# Mutating a minibinder against a Mytilus coruscus LRAT domain-containing protein

The target was an LRAT domain-containing protein from Mytilus coruscus.

Target sequence: MVRRLFANRGFQGISDEVFRNKIEYENGMLCAPCYERNKKILSVAKQPIKSKGDVEIGDIITYTYYRCCHSAVVLEIESHDRSLQCKIAHYAFRGLHRHRKIREETLRIPFDGSVKVTDYSEPDYTVFDPEEVVERARSKLGEKRYVHFSNDSSHFARWCKLKLYRN

Starting binder, 63 residues: SLREILEDILEDAVETGDEEAALNKLEDAYKELIKNNSSDSDIRMVIIYADFILFYFLYIRNQ

A model of the two together, with the target as the first chain:
Amino acid sequence: MVRRLFANRGFQGISDEVFRNKIEYENGMLCAPCYERNKKILSVAKQPIKSKGDVEIGDIITYTYYRCCHSAVVLEIESHDRSLQCKIAHYAFRGLHRHRKIREETLRIPFDGSVKVTDYSEPDYTVFDPEEVVERARSKLGEKRYVHFSNDSSHFARWCKLKLYRN
Amino acid sequence: SLREILEDILEDAVETGDEEAALNKLEDAYKELIKNNSSDSDIRMVIIYADFILFYFLYIRNQ
């Protein structure tokens, strides 16, 4: 039984959220409008960060973190000559024996496009003001209810940013 | 296969209730995969199984 649960959740490194959305729809757990809405949210464009003007406080950024696709919320920005230094909020990984927790950390962003910002200017989604995004992110510091595929780093970041996820 | 090994670790953990033993085995697998410069998907799989074990035992304790 446990083995089948893991097999059905796509633990083979497939895109977690896309896979879960598809499985829930195919199993009748989502209506077609909900499935399509989730697809739109998951497909929102991500733009490479190539200069300090490409990211702002309150943005969701995405990058590779411990071999996984990972998202974080930008809290504070400090510029340097050839990179950007940001304070972020995210589910921090501290090893296999520790629950992931929402923490503030400093991240150095090189201007080579390895870090991308999610561009919500095109979708019909209303976002919180940057100050409110930061307040929401900080309200979750210490949260450890990380659940792969249903409450991961991208879920946290979207909850901070999108008014769809009020409260 | 790696997947079969990880599923066996999880099944043993559920059956015995020994979270620490399972996490130690997963850490050993993780270190071996890093040492061997294994694929991102293999390393990610080990991390996912560790996350699930942590969540499973937290959930049971809070029932």
């Amino acid at each position: 039984m446990v083995r089948r649960l893991f097999a059905n959740r796509g633990f083979q490194g497939i895109s977690d959220e896309v896979f879960r959305n598809k499985i829930e729809y195919e199993n009748g757990m989502l209506c077609a409008p909900c499935y399509e809405r989730n697809k739109k949210i998951l497909s929102v464009a991500k733009q490479p960060i190539k200069s300090k003007g490409d990211v702002e406080i309150g943005d969701i950024i995405t990058y590779t973190y411990y071999r996984c696709c990972h998202s974080a919320v930008v809290l504070e920005i400090e510029s340097h000559d050839r990179s950007l230094q940001c304070k972020i909020a995210h589910y921090a990984f501290r090893g296999l024996h520790r629950h992931r927790k929402i923490r503030e950390e400093t991240l150095r962003i090189p201007f080579d496009g390895s870090v991308k910002v999610t561009d919500y200017s095109e979708p019909d989604y209303t976002v919180f003001d940057p100050e409110e995004v930061v307040e929401r992110a900080r309200s979750k510091l210490g949260e450890k209810r990380y659940v792969h595929f249903s409450n991961d780093s991208s879920h946290f970041a979207r909850w901070c940013k999108l008014k769809l996820y009020r409260n | 296969s790696l997947r079969e090994i990880l599923e066996d670790i999880l099944e043993d953990a559920v059956e015995t209730g020994d979270e620490e033993a399972a996490l130690n085995k997963l850490e050993d697998a993780y270190k071996e995969l890093i040492k061997n410069n294994s694929s991102d998907s293999d390393i990610r799989m080990v991390i996912i199984y560790a996350d699930f074990i942590l969540f499973y035992f937290l959930y049971i304790r809070n029932q």

All structures and outcomes here come from predictions of the interface, and no affinity was measured.

## Step 1: D8E/L54S

D8E/L54S was predicted to diminish binding greatly, and the starting binder remained the working design. D8, in the binder's first helix, had no steady partner, whereas L54 in the third helix lay against target H99. The variant could not be placed reliably. Exchanging leucine for a small, polar serine probably removed useful packing, although the two mutations were not separated.

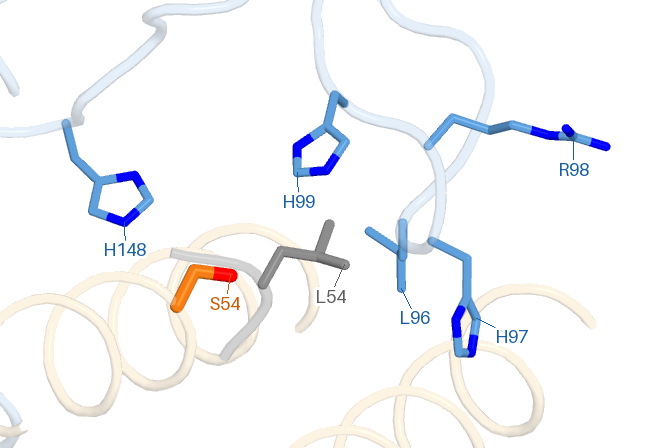
L54S near target H97, R98 and H99, with the old side chain gray, the new one orange and target residues blue. Here and below, any dashes link polar atoms that lie close in one sampled model; the description keeps to bonds found in a majority of the models.

## Step 2: E11A/N24D

E11A/N24D left predicted binding about the same and was not kept. Alanine removed the first-helix salt bridge and packing between E11 and target R3, which therefore seemed dispensable. In the second helix, D24 preserved the hydrogen bond that N24 had made to target H97.

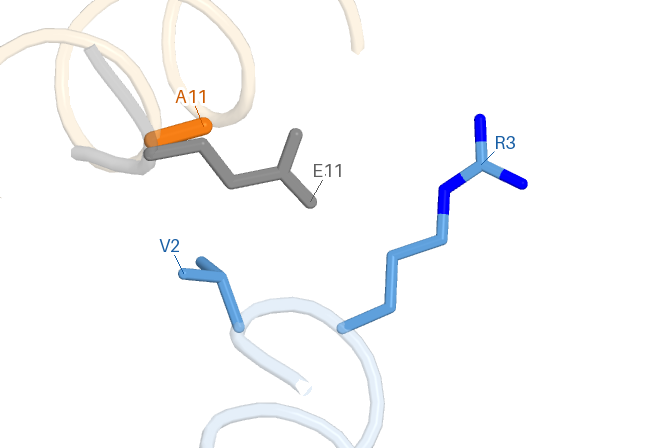
E11A beside target V2 and R3.

## Step 3: I48V/Y49R

The predicted effect of I48V/Y49R was neutral, so the working design stood. In the third helix, the shorter V48 still touched target H148. Y49 had rested on target F6, while R49 lay against F11, and binder E11 stopped packing against target R3. The new contact may simply have compensated for the old ones.

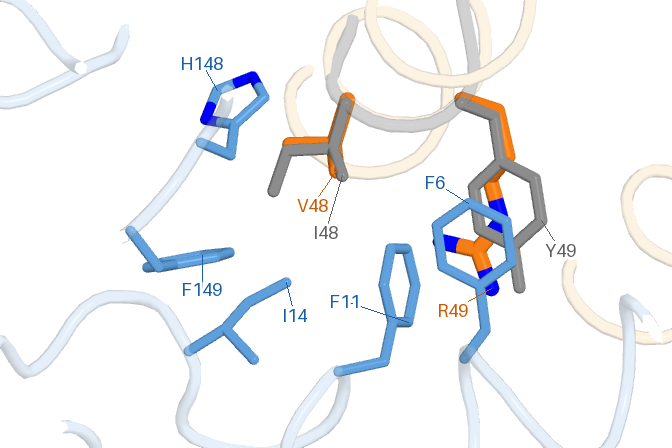
I48V/Y49R among target F6, F11, I14, H148 and F149.

## Step 4: E7D/F55Y

E7D/F55Y made little predicted difference and was set aside. First-helix E7 had only grazed target R3 and A7, and the shorter aspartate had no steady partner. In the third helix, Y55 met target V147 as F55 had, with no apparent benefit from its hydroxyl.

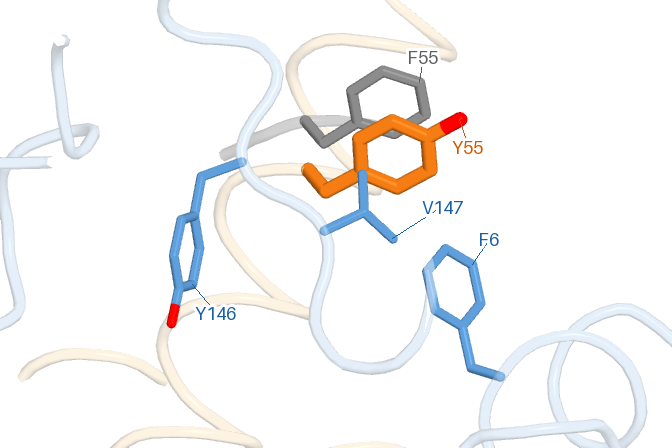
F55Y near target F6, Y146 and V147.

## Step 5: E7A/Y49F

With E7A/Y49F, predicted binding was essentially unchanged, and neither mutation was retained. Alanine gave up the marginal contacts of E7. F49 kept the packing against target F6, suggesting that this contact did not need the tyrosine hydroxyl.

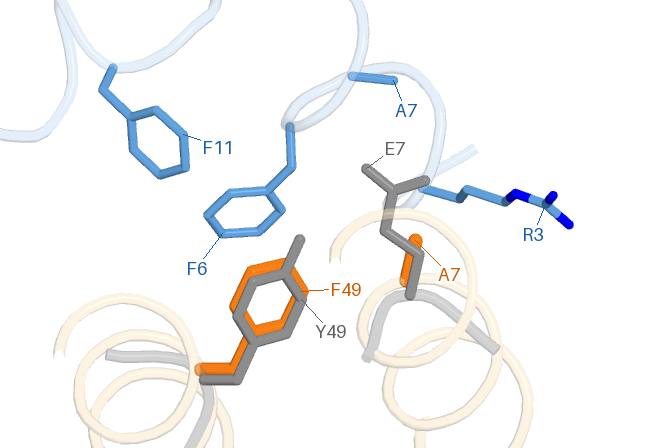
E7A/Y49F with target R3, F6, A7 and F11.

## Step 6: E27N/I48V

The predicted effect of E27N/I48V was negative, and the pair was dropped. Second-helix E27 had packed against and hydrogen-bonded to target H97, while I48 had touched H148. No dependable binding mode emerged for the variant. Since I48V had been tolerated in step 3, suspicion fell on E27N, whose shorter side chain may have struggled to reach the histidine.

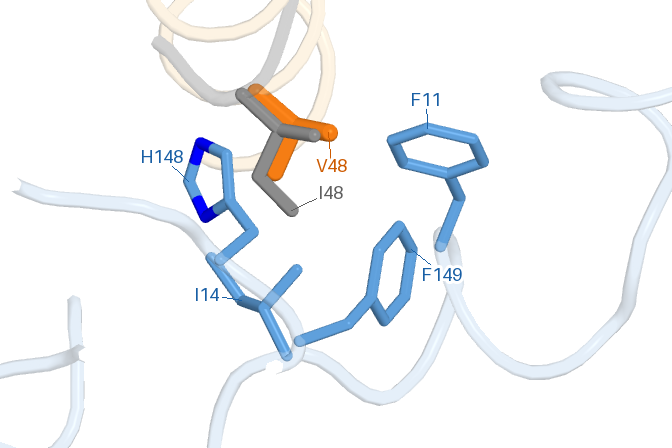
I48V near target I14, H148 and F149.

## Step 7: E11D/L26W

E11D/L26W had a strongly negative predicted effect and was discarded. E11 had paired with target R3, and second-helix L26 had just brushed target L96. The variant's placement was too uncertain to read new contacts. Position 11 had already tolerated alanine, making the bulky tryptophan the likelier problem, perhaps through crowding the binder's own helices or the target loop.

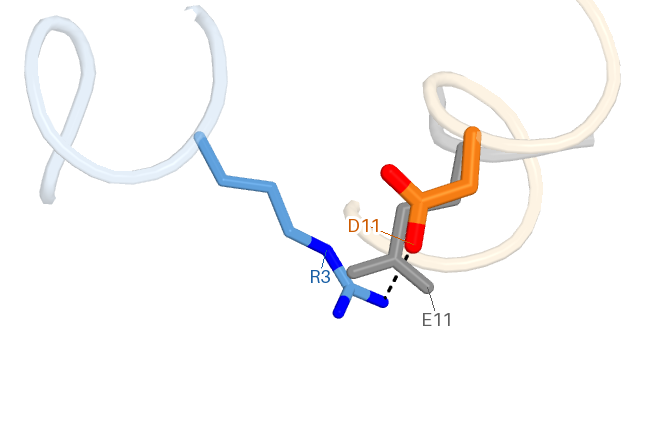
E11D beside target R3.

## Step 8: E4L/D51K

E4L/D51K was predicted to diminish binding sharply, leaving the working design unchanged. First-helix E4 had no regular partner, but third-helix D51 had formed a salt bridge with target R100 and packed against Y146. The variant had no convincing bound arrangement. The charge reversal was the natural suspect, since it would put lysine beside an arginine.

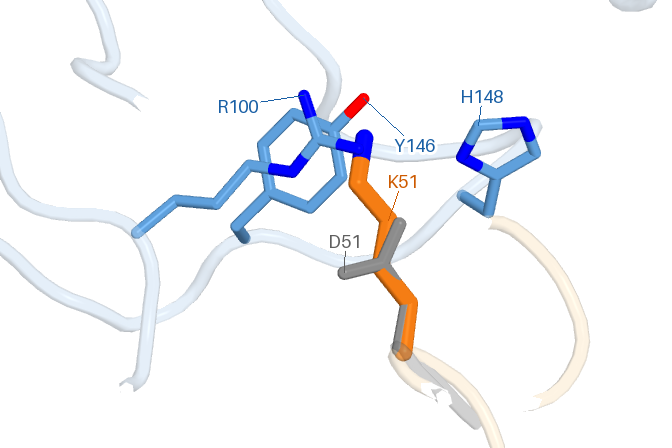
D51K near target R100, Y146 and H148, with the variant laid onto the earlier design's pose.

## Step 9: E7L/A50L

For E7L/A50L, the predicted effect was large and negative, and it was rejected. The modelled complex was unreliable. E7 had made only glancing contacts and had tolerated two other replacements. Third-helix A50, however, had sat against target L96, where there was probably too little room for a leucine.

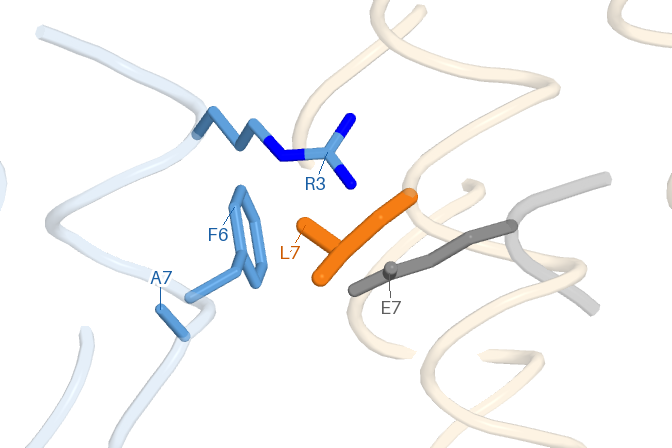
E7L near target R3, F6 and A7.

## Step 10: E4P/L58D

E4P/L58D was predicted to boost binding and became the working design. Late in the third helix, D58 kept the contact L58 had made with target H99 and added a salt bridge to K144. Binder L54 also gained packing against target R98. P4, like E4, had no steady target contact. An acid facing this basic patch offered the simplest explanation, though the proline could have contributed by shaping the start of the first helix.

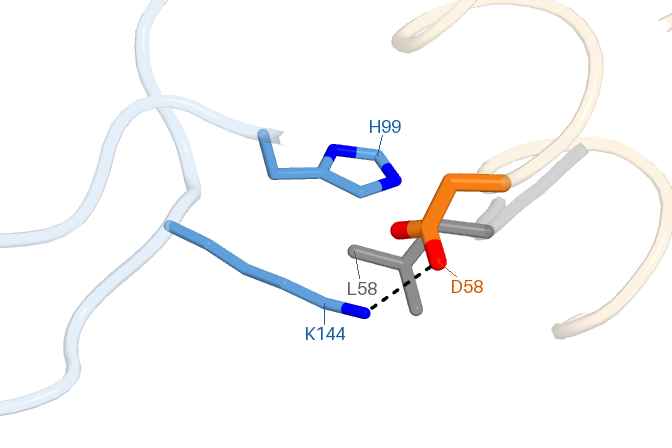
L58D with target H99 and K144.

## Step 11: E27Q/I47M

The predicted effect of E27Q/I47M was positive, and both mutations were carried forward. Q27 stayed against target H97, keeping the length of glutamate without its charge. That fitted the idea that asparagine had been too short. In the third helix, I47 had touched target L96, while M47 also reached C68 and F93. The longer, flexible methionine probably filled this hydrophobic patch more completely, but it was not tested alone.

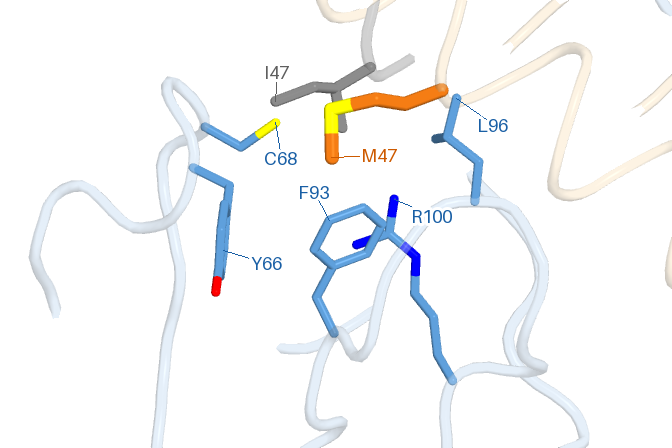
I47M among target C68, F93 and L96.

## Step 12: R44Q/A50S

R44Q/A50S was predicted to boost binding and joined the working design. In the third helix, Q44 retained the arginine's hydrogen bond to the backbone of target R67 and its packing against C68. S50 remained against target L96, small enough to fit where leucine apparently had not. The unchanged contacts did not explain the gain, although removing a positive charge near target R67 may have helped.

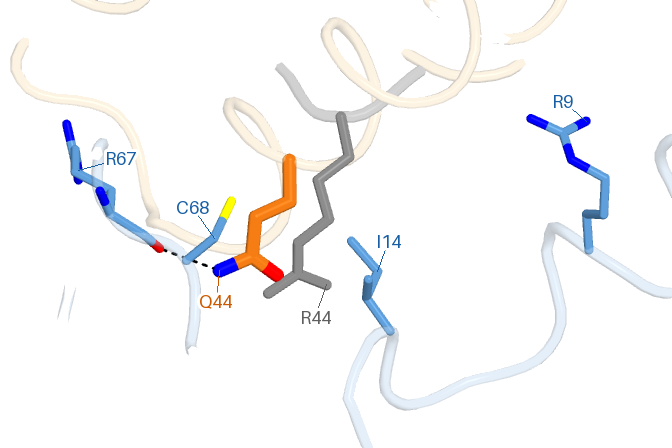
R44Q near target R67 and C68.

## Step 13: E7A/D8A

E7A/D8A was neutral for predicted binding and was not adopted. In the working design, E7 had come to form a salt bridge with target R3, which alanine removed. Position 8 had no steady partner either way, and binder I48 picked up target F149. Once again, an acid facing R3 appeared optional.

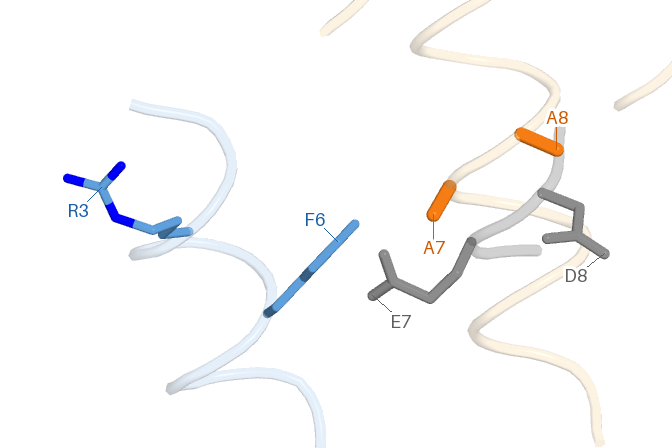
E7A/D8A near target R3 and F6.

## Step 14: L10M/L23M

L10M/L23M was predicted to diminish binding substantially and was abandoned. First-helix L10 had packed against target V2 and F6, but M10 held no steady contact. In the second helix, position 23 shifted from target H97 to L96. Binder N24 lost its hydrogen bond to H97, Q27 lost its packing there, and D51 parted from target Y146. A new contact between binder M45 and target F11 evidently did not compensate. The two leucines may have helped seat the helices, though either mutation could have caused the disruption.

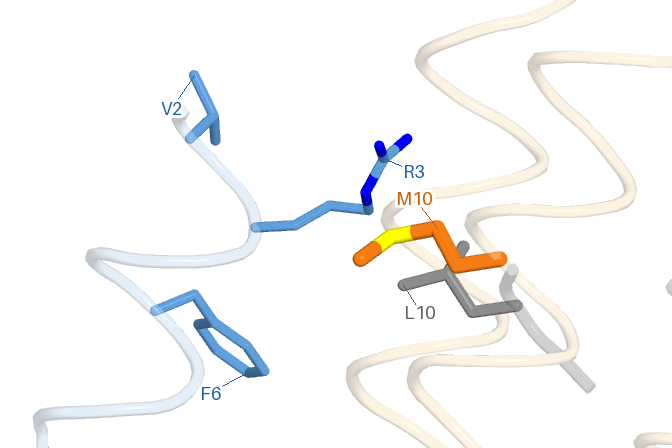
L10M beside target V2, R3 and F6.

## Step 15: L23M/L54F

The predicted effect of L23M/L54F was severely negative, so the working design was retained. L23 had touched target H97, and L54 had nestled against H97, R98 and H99. The variant found no credible position on the target. L23M had now appeared in two large losses, as had replacement of L54 by a smaller or larger residue. Leucine seemed well matched at both sites, but neither was changed alone.

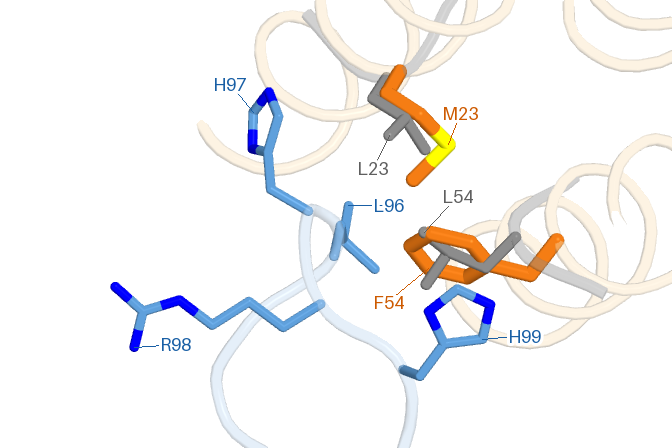
L54F/L23M around target L96, H97, R98 and H99.

## Step 16: I48M/F52K

I48M/F52K had a positive predicted effect and became the working design. M48 kept the contact with target H148 and extended to I14. One turn along the third helix, F52 had packed against target L5 and F6, whereas K52 only skimmed G10. The binder shifted on the target, and Y49 lost its contact with F6. Methionine's added reach may have outweighed the lost aromatic packing, or the shift itself may have improved the fit.

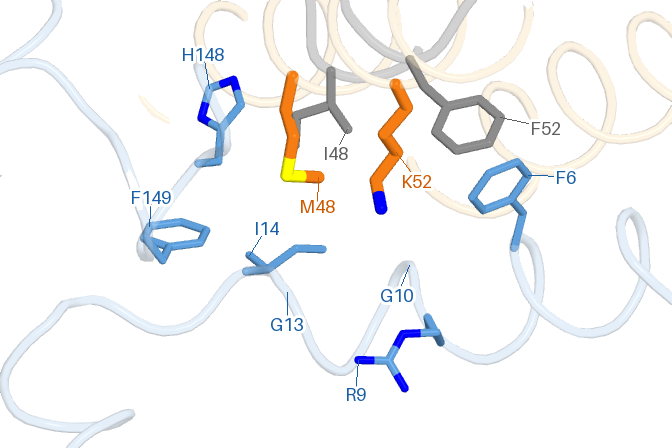
I48M/F52K with target F6, G10, I14 and H148.

## The final design

The design from step 16 was the best overall, with a confidently modelled interface and far better predicted binding than the start. It carried E4P/E27Q/R44Q/I47M/I48M/A50S/F52K/L58D.

Final sequence: SLRPILEDILEDAVETGDEEAALNKLQDAYKELIKNNSSDSDIQMVMMYSDKILFYFDYIRNQ

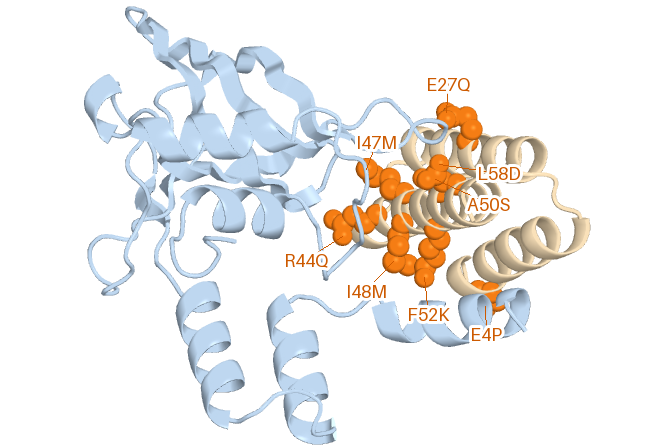
The final complex, with the target pale blue, the binder pale orange and side chains that differ from the start as orange spheres.

## What this target wants from a binder

The predictions favored a third helix that combined acids with flexible hydrophobic side chains. Binder D51 and D58 paired with target R100 and K144, while D40 and the neutral Q44 engaged R67. Binder M47 covered target C68, F93 and L96, and M48 reached I14 and H148. Position 50 suited a small residue against target L96, and position 54 suited leucine against H97, R98 and H99.

In the second helix, the favored arrangement surrounded target H97 with L23, a hydrogen-bonding residue at 24 and a side chain of glutamine's length at 27. In the first, L10 against target F6 appeared worth keeping, while the acids facing R3 were individually dispensable.

The predictions argued against a positive charge at binder position 51, bulk at 26 or 50, a shortened side chain at 27, and replacing the leucines at 10, 23 or 54. Because every step changed two residues, these preferences remain inferences about the individual positions.